Antibody Fv changes against an S1 motif domain

The target is the S1 motif domain of polyribonucleotide nucleotidyltransferase from Lactococcus lactis subsp. lactis.

Target sequence: GEIYDAKVVRIESFGAFVNLFGKQDAMVHISEMAWARTENVEDVVKLGDTVKVKIMKIDDKGRVDASMR

Starting Fv, with heavy chain (HC) and light chain (LC) each numbered sequentially: VH: QVQLVQSGAEVKKPGSSVKVSCKASGYPFEYSETSWVRQAPGQGLEYLGIIDIYNGEINYNEKFKGRVTITADKSTSTAYMELSSLRSEDTAVYYCARPNYTKGGGGGVMAVWGQGTMVTVSS VL: DVVMTQSPLSLPVTLGQPASISCRSSQSVLNSLGFNYLYWFQQRPGQSPRRLIYKGSNRDSGVPDRFSGSGSGTDFTLKISRVEAEDVGVYYCMQSLQYPFTFGQGTKLEIK

Every structure and binding effect here is a computer prediction, not a measurement.

1. Annotation for Y to H at HC position 54 with N to H at HC position 55: predicted to reduce affinity relative to the starting design, which remains the reference. In CDR-H2, HC Y54 lies against target M27, H29 and D65 and hydrogen-bonds to D65, while HC N55 hydrogen-bonds to target S31. The variant cannot be placed reliably, so loss of these contacts is only a plausible cause.

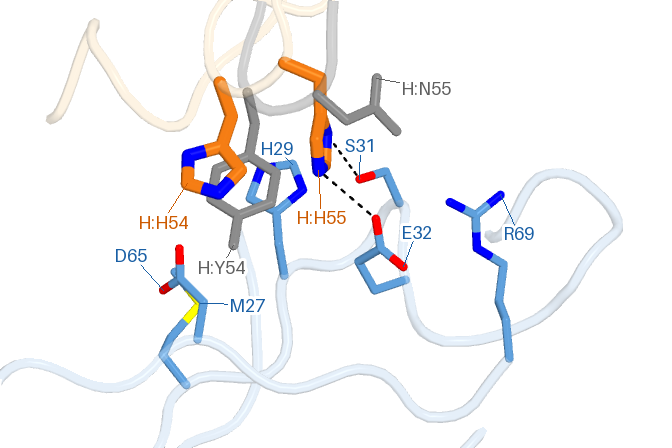
HC Y54 and N55 each changed to H near target M27, H29, S31 and D65, with old side chains gray, new ones orange and target residues blue. These views use one predicted model apiece and draw its polar contacts as dashes; the discussion ignores those that don't recur across predictions.

2. The variant with G to D at HC position 105 and F to Y at LC position 101 is predicted to bind far less strongly than the reference. Beforehand, HC G105 grazes target N40 and LC F101 rests on target R37. No dependable structure emerges. A carboxylate near acidic target E39 and D43 could be unfavorable, as could a hydroxyl crowded against R37.

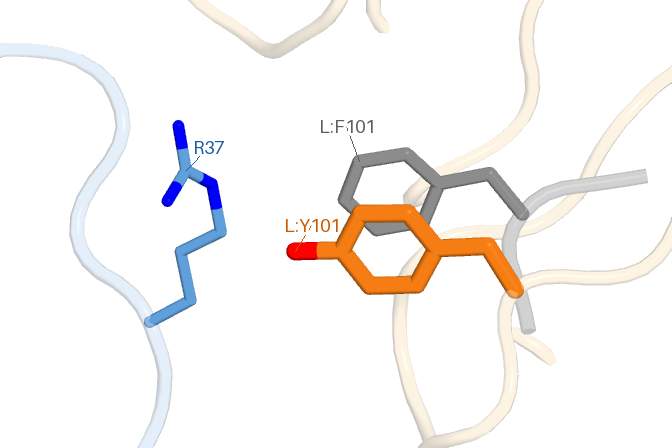
F to Y at LC position 101, with target R37.

3. Change: S to Y at LC position 96. Expected hold on the target: far looser. The small CDR-L3 serine hydrogen-bonds to target E39 in the reference. This change stands alone, so the loss belongs to it. The new binding geometry is uncertain, but a rigid aromatic ring may not fit beside the glutamate.

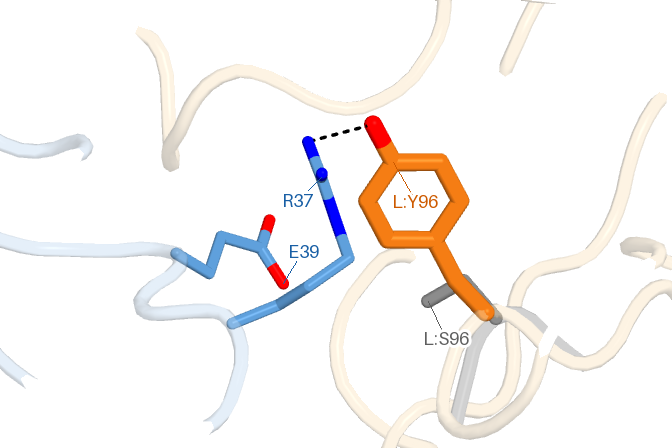
S to Y at LC position 96, with target R37 and E39.

4. Upon V to G at HC position 109 and L to N at LC position 33, the modelled complex forms about as readily, and the reference stays. Both positions only skim the target before and after. Elsewhere, HC Y101, LC Y37 and LC K55 gain packing on target S13, R37 and E39, respectively. The salt bridge from HC E57 to target R69 disappears, along with hydrogen bonds from HC G106 to target N40 and LC S96 to target E39. These shifts may cancel out.

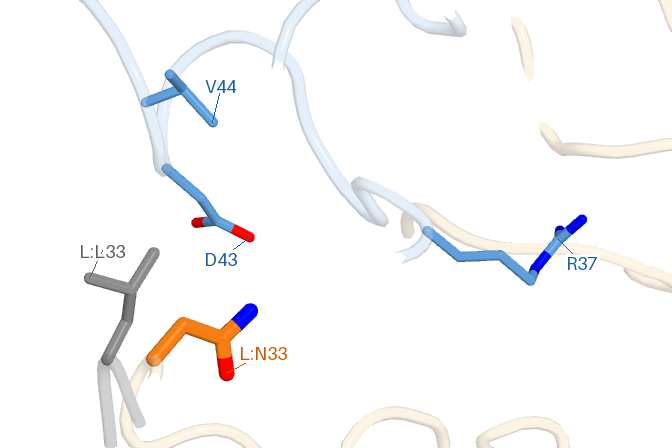
L to N at LC position 33, with target R37, D43 and V44.

5. E to L at HC position 33 with N to D at HC position 55, and the computed consequence for complex formation: a large loss. Leucine cannot keep the salt bridge from HC E33 to target R37. Aspartate replaces a hydrogen-bond partner of target S31 with a negative charge near target E32. Either could hurt, and the model is too uncertain to say which.

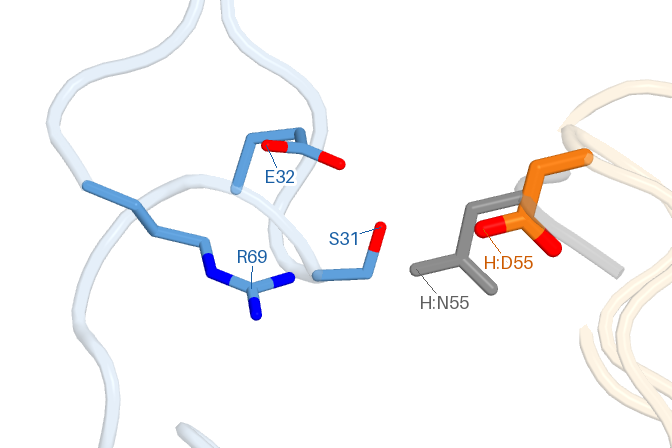
N to D at HC position 55, with target S31, E32 and R69.

6. Annotation for G to S at HC position 107 with F to M at LC position 35: predicted to reduce affinity. HC G107 sits at the fringe of target E39 and N40, and LC F35 lies against target D43. Serine may restrict the glycine-rich CDR-H3, or methionine may substitute poorly for a flat ring, but there is no trustworthy structure to check.

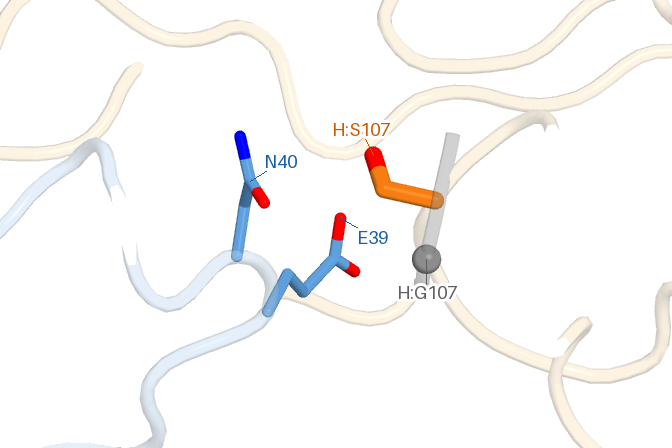
G to S at HC position 107, with target E39 and N40.

7. The variant with Y to Q at LC position 99 is expected to bind about as strongly as the reference, and is not kept. The tyrosine only brushes target R37, and glutamine makes no lasting contact. Some packing appears elsewhere, on target S13, R37 and E39, without a net benefit. This CDR-L3 side chain seems to contribute little here.

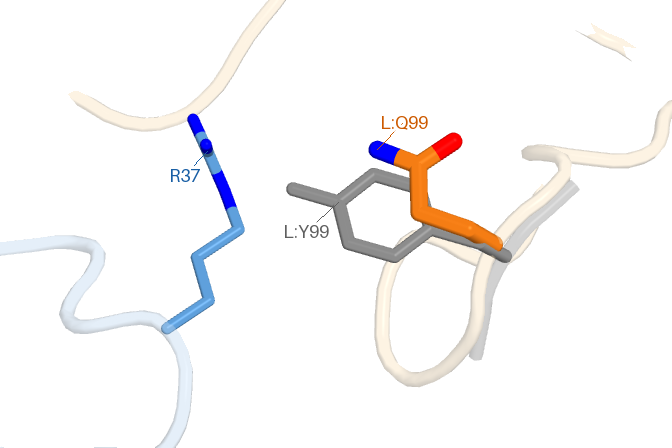
Y to Q at LC position 99, with target R37.

8. Change: D to N at HC position 52. Predicted hold on the target: tighter, making this the reference. The aspartate scarcely reaches target H29 and S31, whereas asparagine hydrogen-bonds to S31, a role HC N55 gives up. LC Y37 gains packing on target R37, and HC E57 loses its salt bridge to target R69. A neutral amide, able to donate as well as accept hydrogen bonds, may better suit a serine that neighbors acidic target E32.

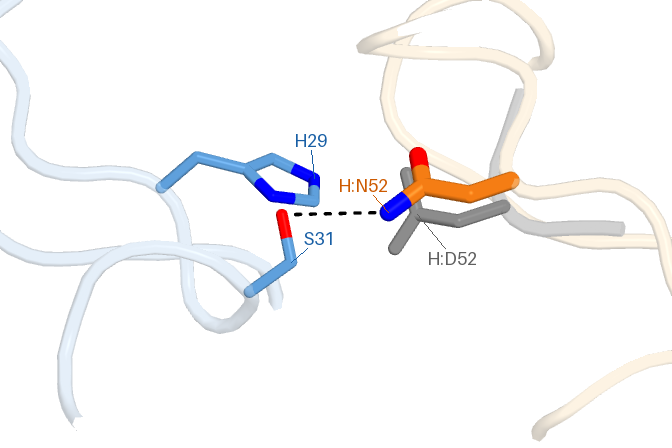
D to N at HC position 52, with target H29 and S31.

9. Upon F to Y at LC position 35 and F to A at LC position 101, the modelled complex forms less readily. LC Y35 keeps the packing on target D43, but LC A101 no longer reaches target R37. LC Y37 also stops packing on that arginine, as does HC Y54 on target D65. Uncovering target R37 is the likelier cost, despite its new hydrogen bond with LC Y99.

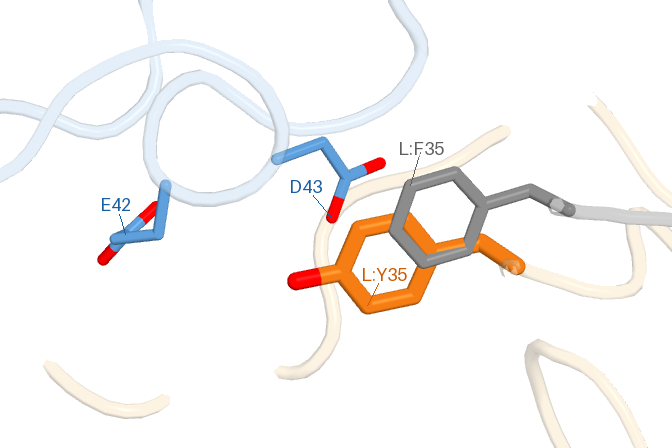
F to Y at LC position 35, with target E42 and D43.

10. Y to H at HC position 54 with T to N at HC position 102, and the computed consequence for complex formation: a loss. HC H54 still meets target H29 but gives up target M27 and D65, including the hydrogen bond. HC position 102 loses only a glancing contact with target S13. The tyrosine's reach and hydroxyl probably matter more, consistent with trial 1.

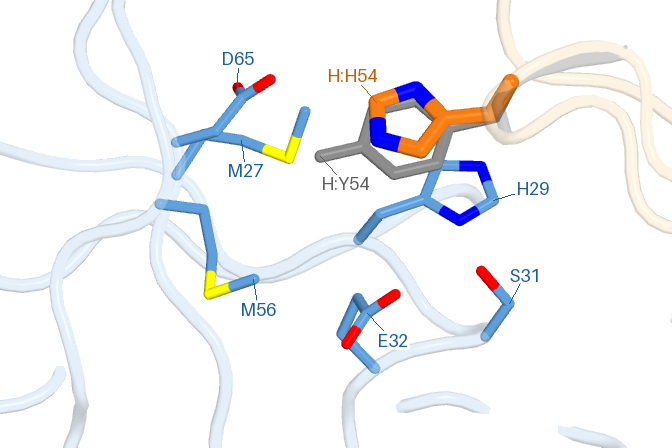
Y to H at HC position 54, with target M27, H29 and D65.

11. Annotation for Y to I at HC position 31 with E to W at HC position 33: predicted to reduce affinity. HC I31 preserves packing on target F14 and H29 and the backbone hydrogen bond to H29, but misses M27. HC W33 trades the salt bridge to target R37 for marginal contacts, and HC P28 comes off target F14. New hydrogen bonds from LC S96 to target R37 apparently do not compensate.

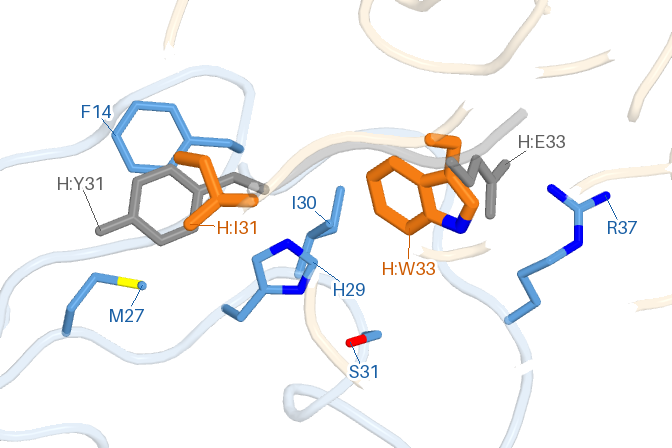
HC Y31 changed to I and HC E33 to W, with target F14, M27, H29 and R37.

12. The variant with V to G at HC position 109 and F to L at LC position 101 is predicted to bind less strongly than the reference. HC G109 gains a backbone hydrogen bond to target E39, and LC Y37 and Y99 add hydrogen bonds too, while HC G106 loses its bond to target N40. Like alanine in trial 9, LC L101 fails to stay on target R37, suggesting that the arginine favors an aromatic face.

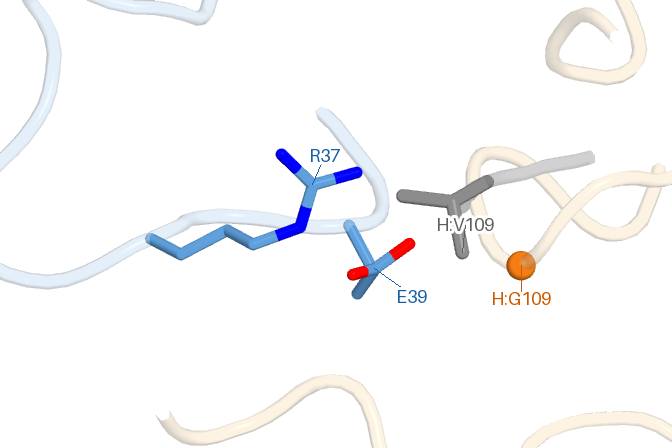
V to G at HC position 109, with target R37 and E39.

13. Changes: P to F at HC position 28 and S to L at LC position 96. Expected hold on the target: tighter, and both enter the reference. HC F28 lies against target F14, as proline did. LC S96, by now only loosely touching target R37 and E39, gives way to a leucine that packs against E39. That glutamate also gains packing from LC Y39 and backbone-mediated hydrogen bonds with HC V109 and LC Y37. Leucine may fill a space that the tyrosine of trial 3 overfills, though neither change is tested alone.

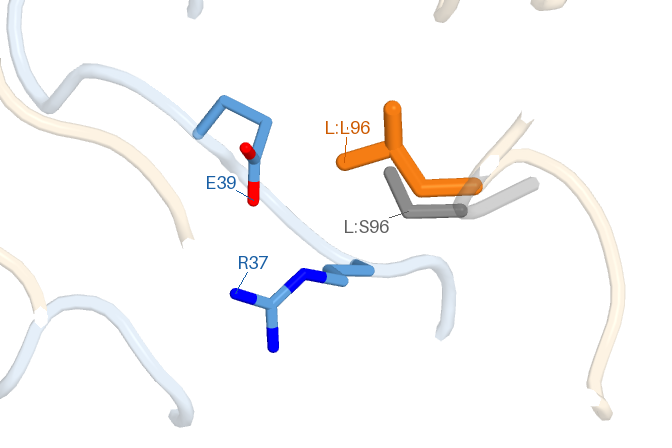
S to L at LC position 96, with target R37 and E39.

14. Upon E to W at HC position 33 and Y to R at HC position 101, the modelled complex forms far less readily. HC W33 settles against target H29 and I30 but forfeits the salt bridge to R37. HC R101 keeps the backbone hydrogen bond to target S13 without the ring's packing on S13 and F14. Backbone bonds from HC G106 and G108 to target N40 and E39 also go, as does LC L96 packing, suggesting a wider disturbance.

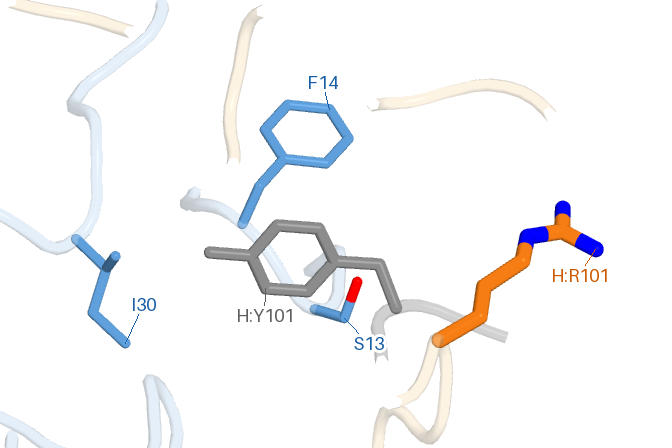
Y to R at HC position 101, with target S13, F14 and I30.

15. F to K at HC position 28 with N to H at HC position 55, and the computed consequence for complex formation: a large loss. HC K28 still rests on target F14, and HC H55 turns faint contacts with target S31 and E32 into hydrogen bonds. LC Y37 loses its bond to the backbone of target E39. The contacts do not explain so large a drop.

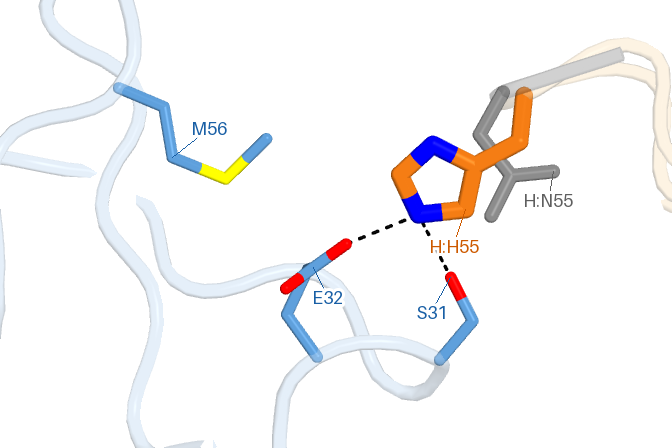
N to H at HC position 55, with target S31, E32 and M56.

16. Annotation for G to R at HC position 106 with F to Y at LC position 35: predicted to be roughly affinity-neutral, and not carried forward. HC R106 keeps the hydrogen bond to target N40, which uses the binder's backbone and so need not depend on the side chain. LC Y35 covers target D43 as phenylalanine does. This tolerance supports alanine as the costly change in trial 9.

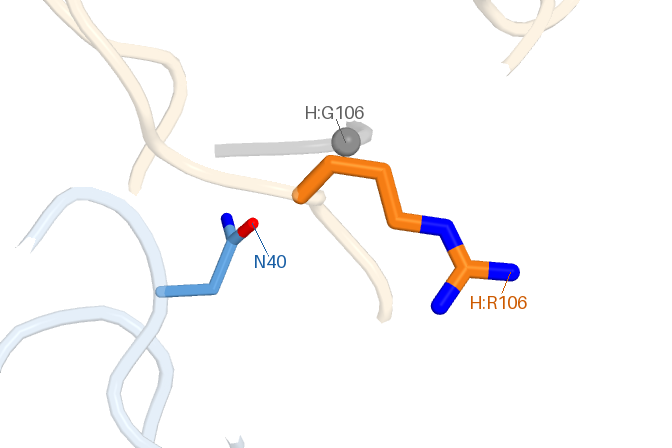
G to R at HC position 106, with target N40.

17. The variant with G to K at HC position 106 and A to E at HC position 111 is predicted to bind more strongly than the reference, and replaces it. HC K106 retains the backbone hydrogen bond to target N40, and HC position 111 has no persistent target contact before or after. The contacts leave the gain unexplained; an effect on CDR-H3 shape or charge distribution is possible.

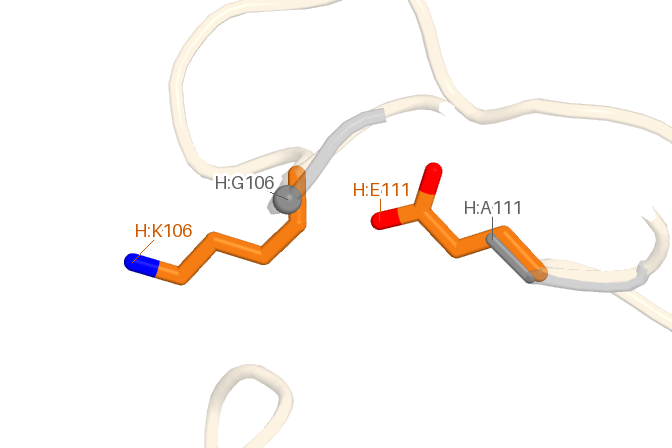
HC G106 changed to K and HC A111 to E, with no target residue near enough to draw.

The best design overall carries HC F28, N52, K106 and E111 with LC L96, and its predicted binding is far better than that of the start.

Final sequence: VH: QVQLVQSGAEVKKPGSSVKVSCKASGYFFEYSETSWVRQAPGQGLEYLGIINIYNGEINYNEKFKGRVTITADKSTSTAYMELSSLRSEDTAVYYCARPNYTKGGKGGVMEVWGQGTMVTVSS VL: DVVMTQSPLSLPVTLGQPASISCRSSQSVLNSLGFNYLYWFQQRPGQSPRRLIYKGSNRDSGVPDRFSGSGSGTDFTLKISRVEAEDVGVYYCMQLLQYPFTFGQGTKLEIK

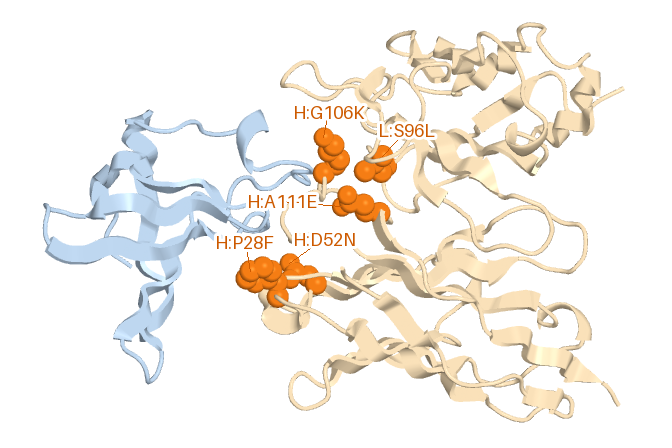
The whole final complex, with the target pale blue, the binder pale orange and side chains that differ from the start as orange spheres.

Against this target, the predictions favor aromatic coverage of target S13, F14, M27 and H29, supplied by HC F28, Y31, Y54 and Y101, with HC Y54 also hydrogen-bonding to target D65. Beside target S31, they prefer a neutral amide to a carboxylate at HC position 52, the only gain traced to a single change. Target R37 appears best served by an acid at HC position 33 and a phenyl ring at LC position 101.

Around target E39 and N40, the favored arrangement combines CDR-H3 backbone hydrogen bonds, the tyrosines at LC positions 37 and 39, and an aliphatic side chain at LC position 96. Target D43 pairs with the positive charge of LC K55 and accepts either F or Y at LC position 35.

The predictions argue most directly against tyrosine at LC position 96. On the weaker evidence of paired changes, they also discourage removing the charge of HC E33, replacing LC F101, or giving up the tyrosines at HC positions 31, 54 and 101, even when new contacts appear elsewhere.